# Reading a Binder Interface, One Replacement at a Time

The target is the DUF5776 domain-containing protein from Priestia.

Target sequence: MGTVKVLVDDLLYYNKKDWNAKVGKAKKDNVLTVVSKIKVKSAYIYELISGMYITAATKFLKFTSK

Starting binder sequence, the first parent sequence: MSEDDREIAEEALNNPFAAMLFVNVIEERAKAIKSGSGSSPQDKKDLREMLRFLDKVIKKWGKKFPSLGKAMKEEYKEAKAAANQ

The predicted pose of the binder on its target:
Amino acid sequence: MGTVKVLVDDLLYYNKKDWNAKVGKAKKDNVLTVVSKIKVKSAYIYELISGMYITAATKFLKFTSK
Amino acid sequence: MSEDDREIAEEALNNPFAAMLFVNVIEERAKAIKSGSGSSPQDKKDLREMLRFLDKVIKKWGKKFPSLGKAMKEEYKEAKAAANQ
Repeated sequence: MGTVKVLVDDLLYYNKKDWNAKVGKAKKDNVLTVVSKIKVKSAYIYELISGMYITAATKFLKFTSK
Repeated sequence: MSEDDREIAEEALNNPFAAMLFVNVIEERAKAIKSGSGSSPQDKKDLREMLRFLDKVIKKWGKKFPSLGKAMKEEYKEAKAAANQ
């Protein structure tokens, strides 16, 4: 689907589609491969190729489609 | 605000993951207002209510996560402009 470049430090990613499932932090300028965009309640998240999830907020990520 | 919106907004004060999701909710609402696809007076009123929550979220997390706090402040300003147009 594409990639995201992390624009901020300490951007959190999770192993579940659930905001209580924190597993780690991404650093600014990390590039992560996205496999899908999912809606959970009112928010969008990206599913990463690693099986982790991250917010789709554009203030935190720059998405580039393939 | 919808029940889903309020749930995320309230959780954002207790959980930085939820705060990051809440920023996406606000971005989507501001985008809908700017594009005209969701720009009723009620939509703008709902966004202003969300921005009251975001102000508290920034105060709660901005010192612990300065880079995230800066980005949230940028969205606050942009979304506020959209809500007041």

No binder described here has been made or tested: the structures are computed, and every effect on binding is a prediction.

## Step 1: M20Q

Problem: Met20 lies on the binder's second helix. True or false: with M20Q, the binder is predicted to bind the target less well than the parent sequence.

Solution: False; it is predicted to bind about equally well. In the parent sequence, Met20 packs against target residues Leu11, Leu12, Thr55 and Phe60, while its backbone hydrogen-bonds to Thr55. Gln20 keeps all of this, and its side chain adds a hydrogen bond to the backbone of Leu12. Gln is similar in length to Met but polar, so the new bond probably offsets the poorer match to a greasy surface. The replacement is not carried forward, and Met20 stays.

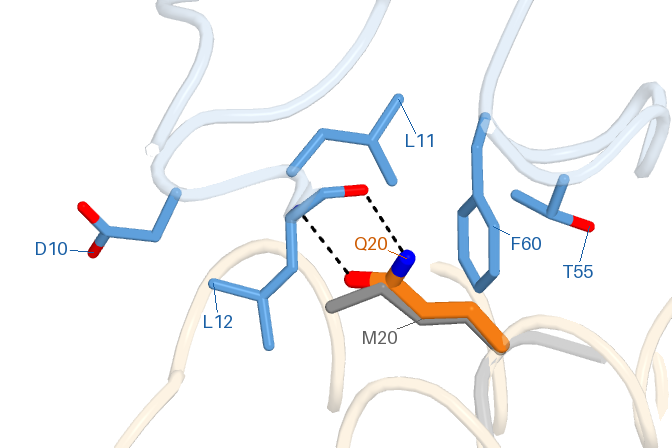
Close-up of M20Q, with the old side chain in gray, the new one in orange and target residues Asp10, Leu11, Leu12, Thr55 and Phe60 in blue. Here and below, any dashes link polar atoms that lie close in one sampled model; only those that persist from model to model count as bonds in the text.

## Step 2: P16R + E27I

Problem: Both positions are on the second helix, Pro16 at its start and Glu27 further along. In which direction does P16R + E27I push predicted binding?

Solution: Sharply downward. Pro16 packs on the target's Leu12; Arg16 still does, and its side chain also hydrogen-bonds to the backbone of Asp10. Glu27 begins with hydrogen bonds to Thr58 and to the backbone of Thr58 and Lys59. Ile27 has none of them and merely rests against Ala57 and Lys59. A nonpolar side chain cannot replace those bonds, which may explain much of the drop, but this pair alone cannot divide the blame. Neither replacement is kept.

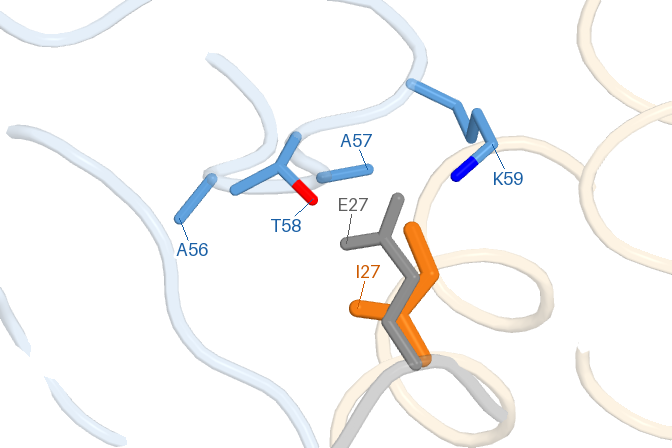
Close-up of E27I, with target residues Ala56, Ala57, Thr58 and Lys59.

## Step 3: M20L + V23R

Problem: Met20 and Val23 are neighbours on the second helix. How would you characterise the impact of M20L + V23R on the predicted bound state?

Solution: The bound state is strongly destabilised, according to the prediction. In the parent sequence, Met20 covers the target's Leu11, Leu12, Thr55 and Phe60, and Val23 sits against Ala57 and Phe60. With both replaced, the model does not settle on a trustworthy placement, so there are no new contacts to compare. Bringing the large, charged Arg23 to a nonpolar patch is a plausible cause, though M20L changes at the same time. The parent sequence remains as it was.

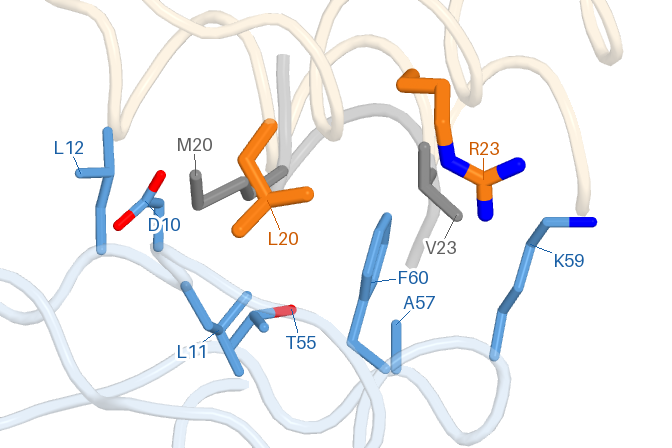
Close-up of M20L + V23R, with target residues Asp10, Leu11, Leu12, Thr55, Ala57, Lys59 and Phe60.

## Step 4: M20Q + N24Q

Problem: M20Q returns, now joined by N24Q one helical turn along. True or false: this pair is predicted to leave the binder holding the target less well than the parent sequence.

Solution: True; it is predicted to bind far less well. Gln20 again hydrogen-bonds to the backbone of the target's Leu12, though it no longer touches Leu11. Asn24 hydrogen-bonds to the backbone of Tyr44 and packs on Tyr44 and Ala57; Gln24 does the same and also reaches Ala43. Since M20Q alone changes little, suspicion falls on N24Q or on the combination. Gln is one carbon longer than Asn, which may suit this spot poorly, but the contacts do not show why. Both replacements are dropped.

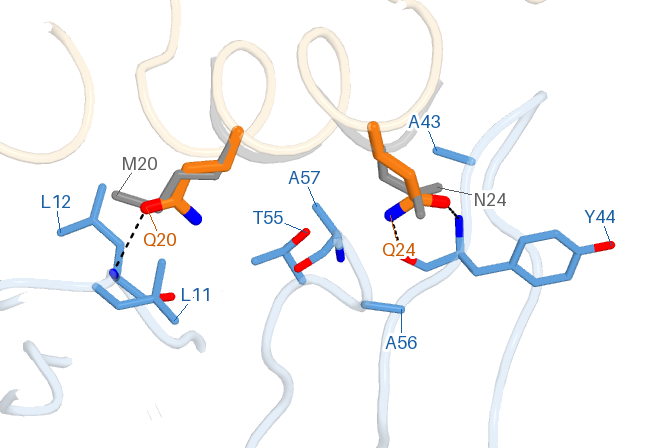
Close-up of M20Q + N24Q, with target residues Leu11, Leu12, Ala43, Tyr44, Thr55, Ala56 and Ala57.

## Step 5: P16I + L21S

Problem: Pro16 opens the second helix, and Leu21 lies farther along it. In which direction does P16I + L21S push predicted binding?

Solution: Downward. Ile16 packs on the target's Leu12 just as Pro16 does. Leu21, by contrast, packs on Trp19 and Thr55, whereas Ser21 makes only glancing contact with Ala43, Ile45 and Thr55 and loses Trp19. A small polar side chain offers little to a large aromatic ring, so L21S is the likelier source of the loss, although the two replacements are not tested apart. The parent sequence keeps Pro16 and Leu21.

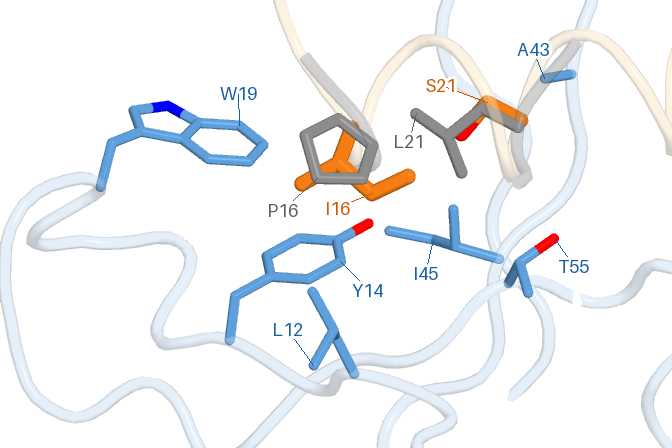
Close-up of P16I + L21S, with target residues Leu12, Tyr14, Trp19, Ala43, Ile45 and Thr55.

## Step 6: E11F + E74T

Problem: Glu11 is on the first helix and Glu74 on the fourth. How would you characterise the impact of E11F + E74T on the predicted bound state?

Solution: The bound state is predicted to be essentially unaltered. Glu11 packs on the target's Trp19, and so does Phe11. Glu74 packs on Lys59, and so does Thr74. An aromatic side chain is a natural partner for Trp19, which may compensate for the negative charge removed near Lys59. Because the replacements arrive together, small opposing effects could be hidden. Neither is carried forward.

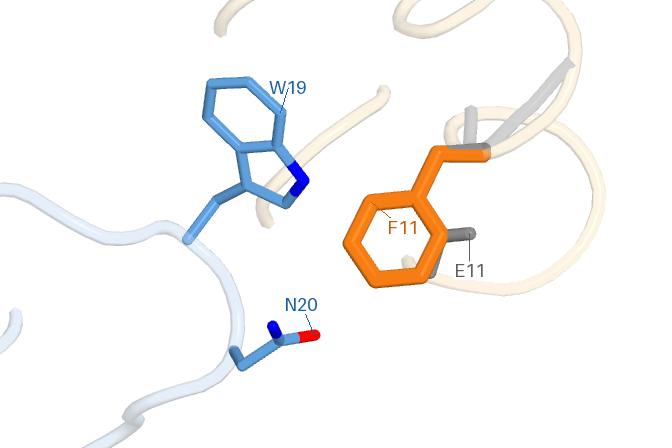
Close-up of E11F, with target residues Trp19 and Asn20.

## Step 7: F17H + S67A

Problem: Phe17 sits near the start of the second helix, and Ser67 is on the fourth. True or false: with F17H + S67A, the binder is predicted to lose ground to the parent sequence.

Solution: True; it is predicted to bind less well. Phe17 spreads over the target's Leu12, Tyr13, Tyr14, Trp19, Asn20, Ala21 and Lys22, while His17 keeps only Leu12, Tyr14 and Trp19. Ser67 touches Val8 and Asp9 and hydrogen-bonds to the backbone of Asp9; Ala67 retains only Val8. Ala has no polar group with which to restore that bond, a probable part of the cost, but the share owed to each replacement is unknown. Phe17 and Ser67 both stay.

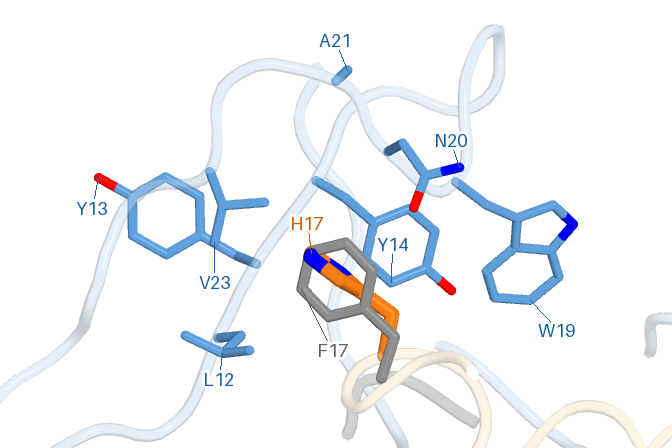
Close-up of F17H, with target residues Leu12, Tyr13, Tyr14, Trp19, Asn20, Ala21 and Val23.

## Step 8: E27I

Problem: E27I is now tried without P16R. In which direction does it push predicted binding?

Solution: Sharply downward. Glu27 hydrogen-bonds to the target's Thr58 and to the backbone of Thr58 and Lys59. Ile27 again loses all these bonds, leaving only packing on Ala57 and Lys59. The binder's Val23 also loses its contact with Ala57. A polar, negatively charged side chain seems to be needed beside this loop. Tested alone, E27I is enough to cause a large predicted loss, so P16R need not be to blame in the earlier pair. Glu27 stays.

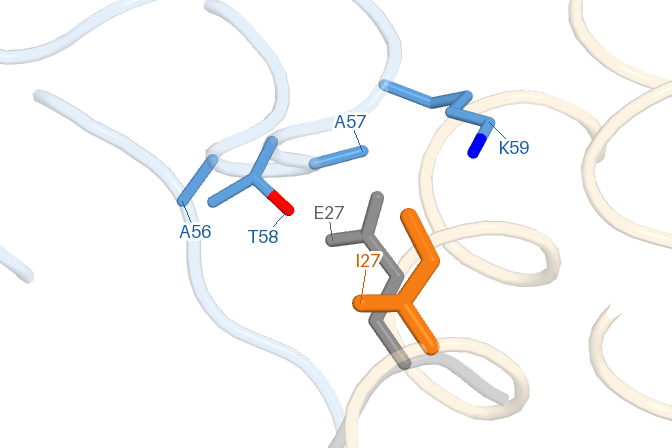
Close-up of E27I tested alone, with target residues Ala56, Ala57, Thr58 and Lys59.

## Step 9: A71E

Problem: Ala71 is on the binder's fourth helix. How would you characterise the impact of A71E on the predicted bound state?

Solution: The bound state is predicted to be nearly unaltered. Ala71 packs on the target's Lys59 and Phe60; Glu71 keeps both and adds Val8. Meanwhile, the binder's Glu75 loses its salt bridge with Lys59. One negative charge near Lys59 may simply be standing in for another, giving no net gain. Ala71 remains in the parent sequence.

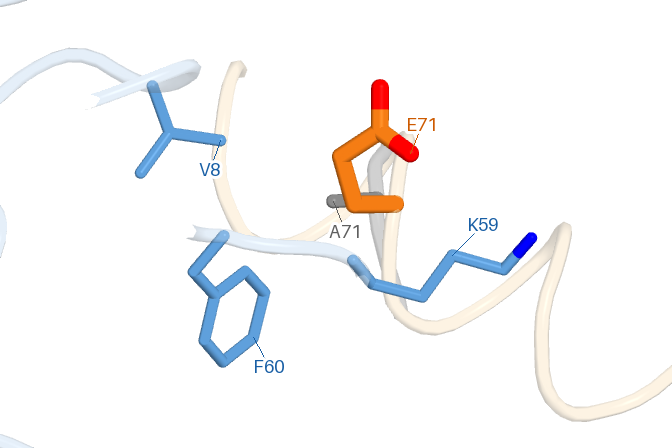
Close-up of A71E, with target residues Val8, Lys59 and Phe60.

## Step 10: F17A + F65L

Problem: Phe17 is on the second helix, and Phe65 is in the loop before the fourth. True or false: F17A + F65L is predicted to leave the binder weaker than the parent sequence.

Solution: False; it is predicted to bind better. Ala17 keeps only Leu12 and Trp19 from Phe17's broad set of target contacts. Leu65 packs on Asp10, as Phe65 does. Elsewhere, the binder's Asn15 loses its hydrogen bond to the backbone of Trp19, while Leu21 gains Ala43. On contacts alone this looks like a loss, so they do not explain the gain. Perhaps a bulky aromatic side chain is simply not needed at one or both positions. Both replacements are carried forward, their separate effects unresolved.

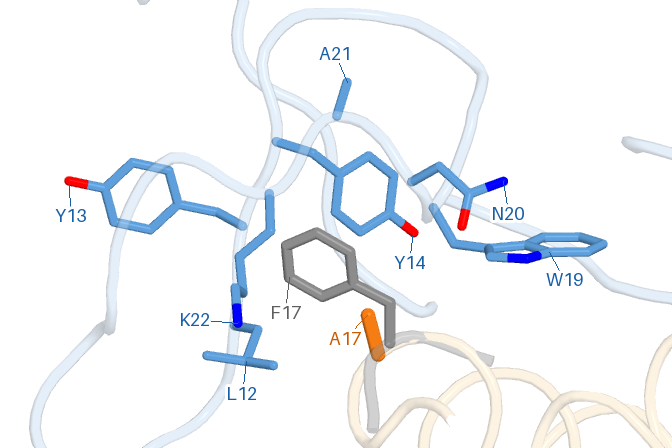
Close-up of F17A, with target residues Leu12, Tyr13, Tyr14, Trp19, Asn20, Ala21 and Lys22.

## Step 11: D4H + E78Y

Problem: Asp4 is near the start of the first helix, and Glu78 is on the fourth. In which direction does D4H + E78Y push predicted binding?

Solution: Downward. His4 packs on the target's Lys41, as Asp4 does. Glu78, however, forms a salt bridge with Lys59, and Tyr78 only grazes that residue. Glu27 also loses its contact with Ala57 and its hydrogen bond to the backbone of Lys59. Tyr carries no negative charge to pair with Lys59, which probably contributes, although D4H may too. The parent sequence keeps Asp4 and Glu78.

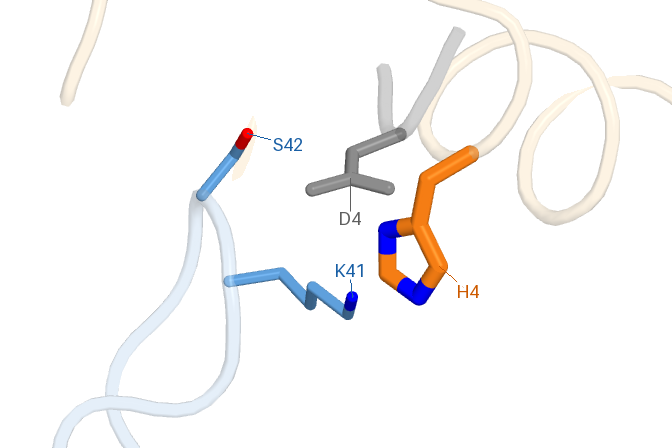
Close-up of D4H, with target residues Lys41 and Ser42.

## Step 12: E11Y + A71Y

Problem: Glu11 on the first helix and Ala71 on the fourth both become Tyr. How would you characterise the impact of E11Y + A71Y on the predicted bound state?

Solution: The bound state is predicted to be strongly destabilised. Before the change, Glu11 packs on the target's Trp19, and Ala71 packs on Lys59 and Phe60. Afterwards, the model offers no dependable arrangement, so the contacts cannot explain the result. Tyr is much larger than Ala, and crowding at position 71 is one possibility, but the pair leaves the cause open. Neither replacement is kept.

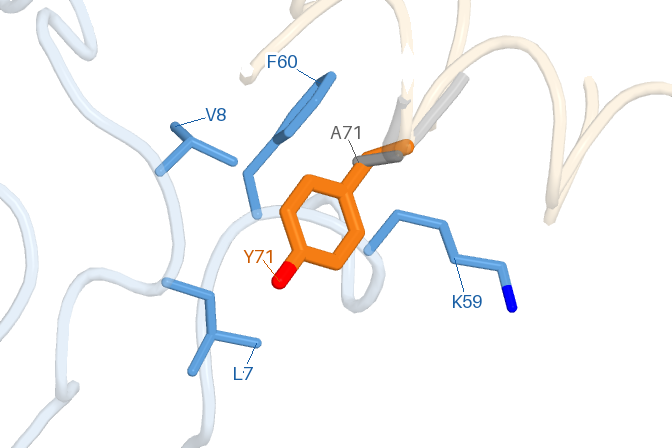
Close-up of A71Y, with target residues Leu7, Val8, Lys59 and Phe60.

## Step 13: D4S + V23L

Problem: Asp4 is on the first helix and Val23 on the second. True or false: with D4S + V23L, the binder is predicted to fall behind the parent sequence.

Solution: False; it is predicted to bind about as well. Ser4 still packs on the target's Lys41. Leu23 stays on Phe60 but exchanges Ala57 for Lys59. Val and Leu are both nonpolar, so the character of the contact with Phe60 is probably preserved. With no clear gain, Asp4 and Val23 remain.

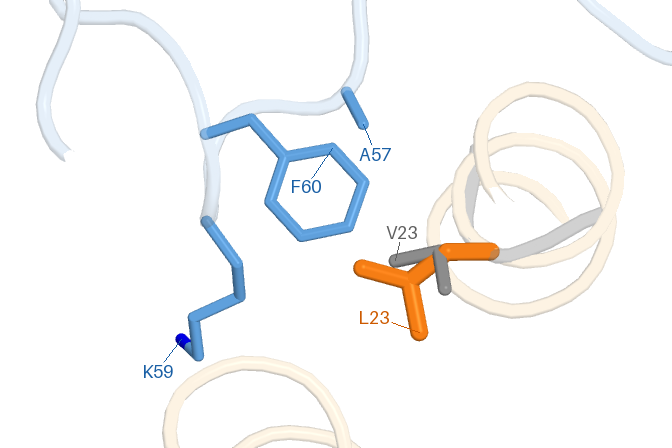
Close-up of V23L, with target residues Ala57, Lys59 and Phe60.

## Step 14: D5S + G38S

Problem: Asp5 is on the first helix, and Gly38 is in a loop. In which direction does D5S + G38S push predicted binding?

Solution: Upward. Asp5 hydrogen-bonds to the target's Ser42, and Ser5 does so too. Position 38 has no steady contact with the target before or after. Ser is small and polar, so it can plausibly keep the bond without Asp's charge, but this does not account for the improvement. The contacts leave the gain unexplained, and the two replacements are not separated. Both join the parent sequence.

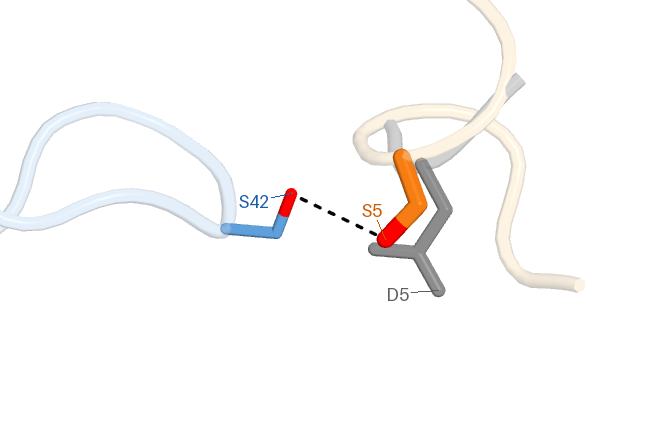
Close-up of D5S, with target residue Ser42.

## Step 15: L21A

Problem: Leu21 is on the second helix, in a parent sequence that now carries F17A, F65L, D5S and G38S. How would you characterise the impact of L21A on the predicted bound state?

Solution: The bound state is predicted to be stabilised. Leu21 packs on the target's Trp19, Ala43 and Thr55, while Ala21 keeps only Trp19. In exchange, the binder's Glu11 gains a hydrogen bond to Trp19 and a salt bridge with Lys41, and Ile8 now touches Lys41. The smaller, still nonpolar Ala may make room for these contacts. L21A is carried forward.

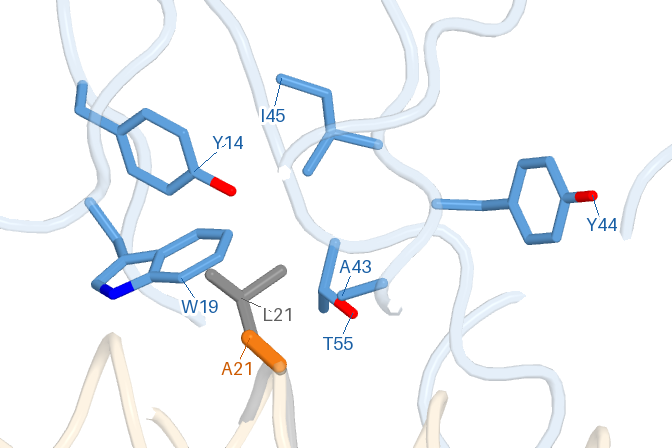
Close-up of L21A, with target residues Tyr14, Trp19, Ala43, Tyr44, Ile45 and Thr55.

## Step 16: L68I

Problem: Leu68 is on the fourth helix. True or false: L68I is predicted to make the binder worse than the parent sequence.

Solution: False; it is predicted to bind about equally well. Leu68 packs on the target's Val8, Asp10 and Phe60. Ile68 keeps Val8 and Phe60 but trades Asp10 for Leu11, and the binder's Met72 loses Phe60. Leu and Ile are nonpolar and equal in size, which fits so small an effect. Leu68 stays.

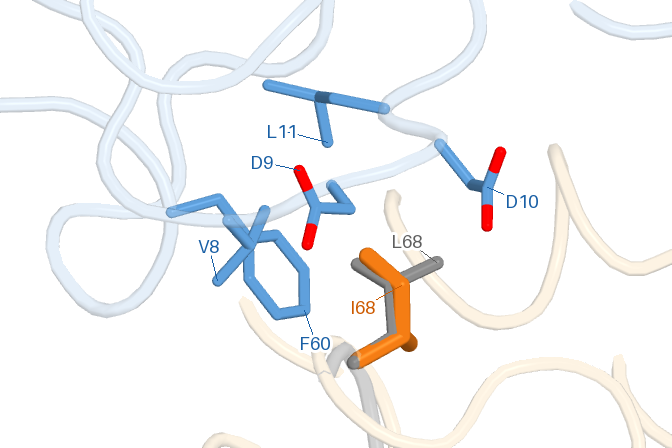
Close-up of L68I, with target residues Val8, Asp9, Asp10, Leu11 and Phe60.

## The best design and what the target wants

The best design is the parent sequence after L21A. It combines F17A, F65L, D5S, G38S and L21A, and is predicted to bind far better than the starting sequence.

Final binder sequence: MSEDSREIAEEALNNPAAAMAFVNVIEERAKAIKSGSSSSPQDKKDLREMLRFLDKVIKKWGKKLPSLGKAMKEEYKEAKAAANQ

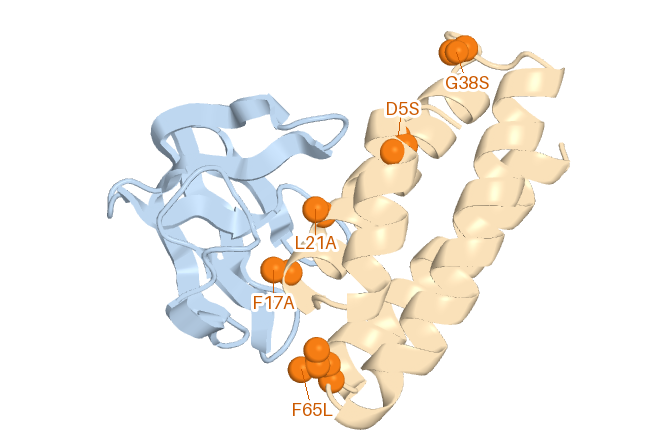
The whole final complex, with the target in pale blue, the binder in pale orange and the side chains that differ from the start as orange spheres.

The predictions favor a second helix with distinct demands along its length. Glu27 is the clearest: it needs its polar, charged side chain beside the target's Thr58 and Lys59, and Ile fails there even alone. Asn24 is best left in place, since N24Q appears only in a poor pair. Position 20 tolerates Met or Gln against Leu11, Leu12, Thr55 and Phe60. Position 23 accepts Val or Leu, while Arg is suspect. Near Trp19, small nonpolar Ala works at position 21, and at position 17 it belongs to an improved pair; the Ser and His tried there come only in weaker pairs.

On the fourth helix, the predictions favor a nonpolar residue at 68, facing Val8 and Phe60, and negative charge around Lys59, especially Glu78. Keeping Ser67 for the backbone of Asp9 is sensible, though unproven. Position 71 accepts Ala or Glu, but Tyr is a risk. On the first helix, Ser5 retains the bond to Ser42, and Glu11 pairs with Lys41 in the final design. Above all, the predictions warn against trading Glu27's hydrogen bonds for greasy contact, and against assuming that a larger side chain holds better.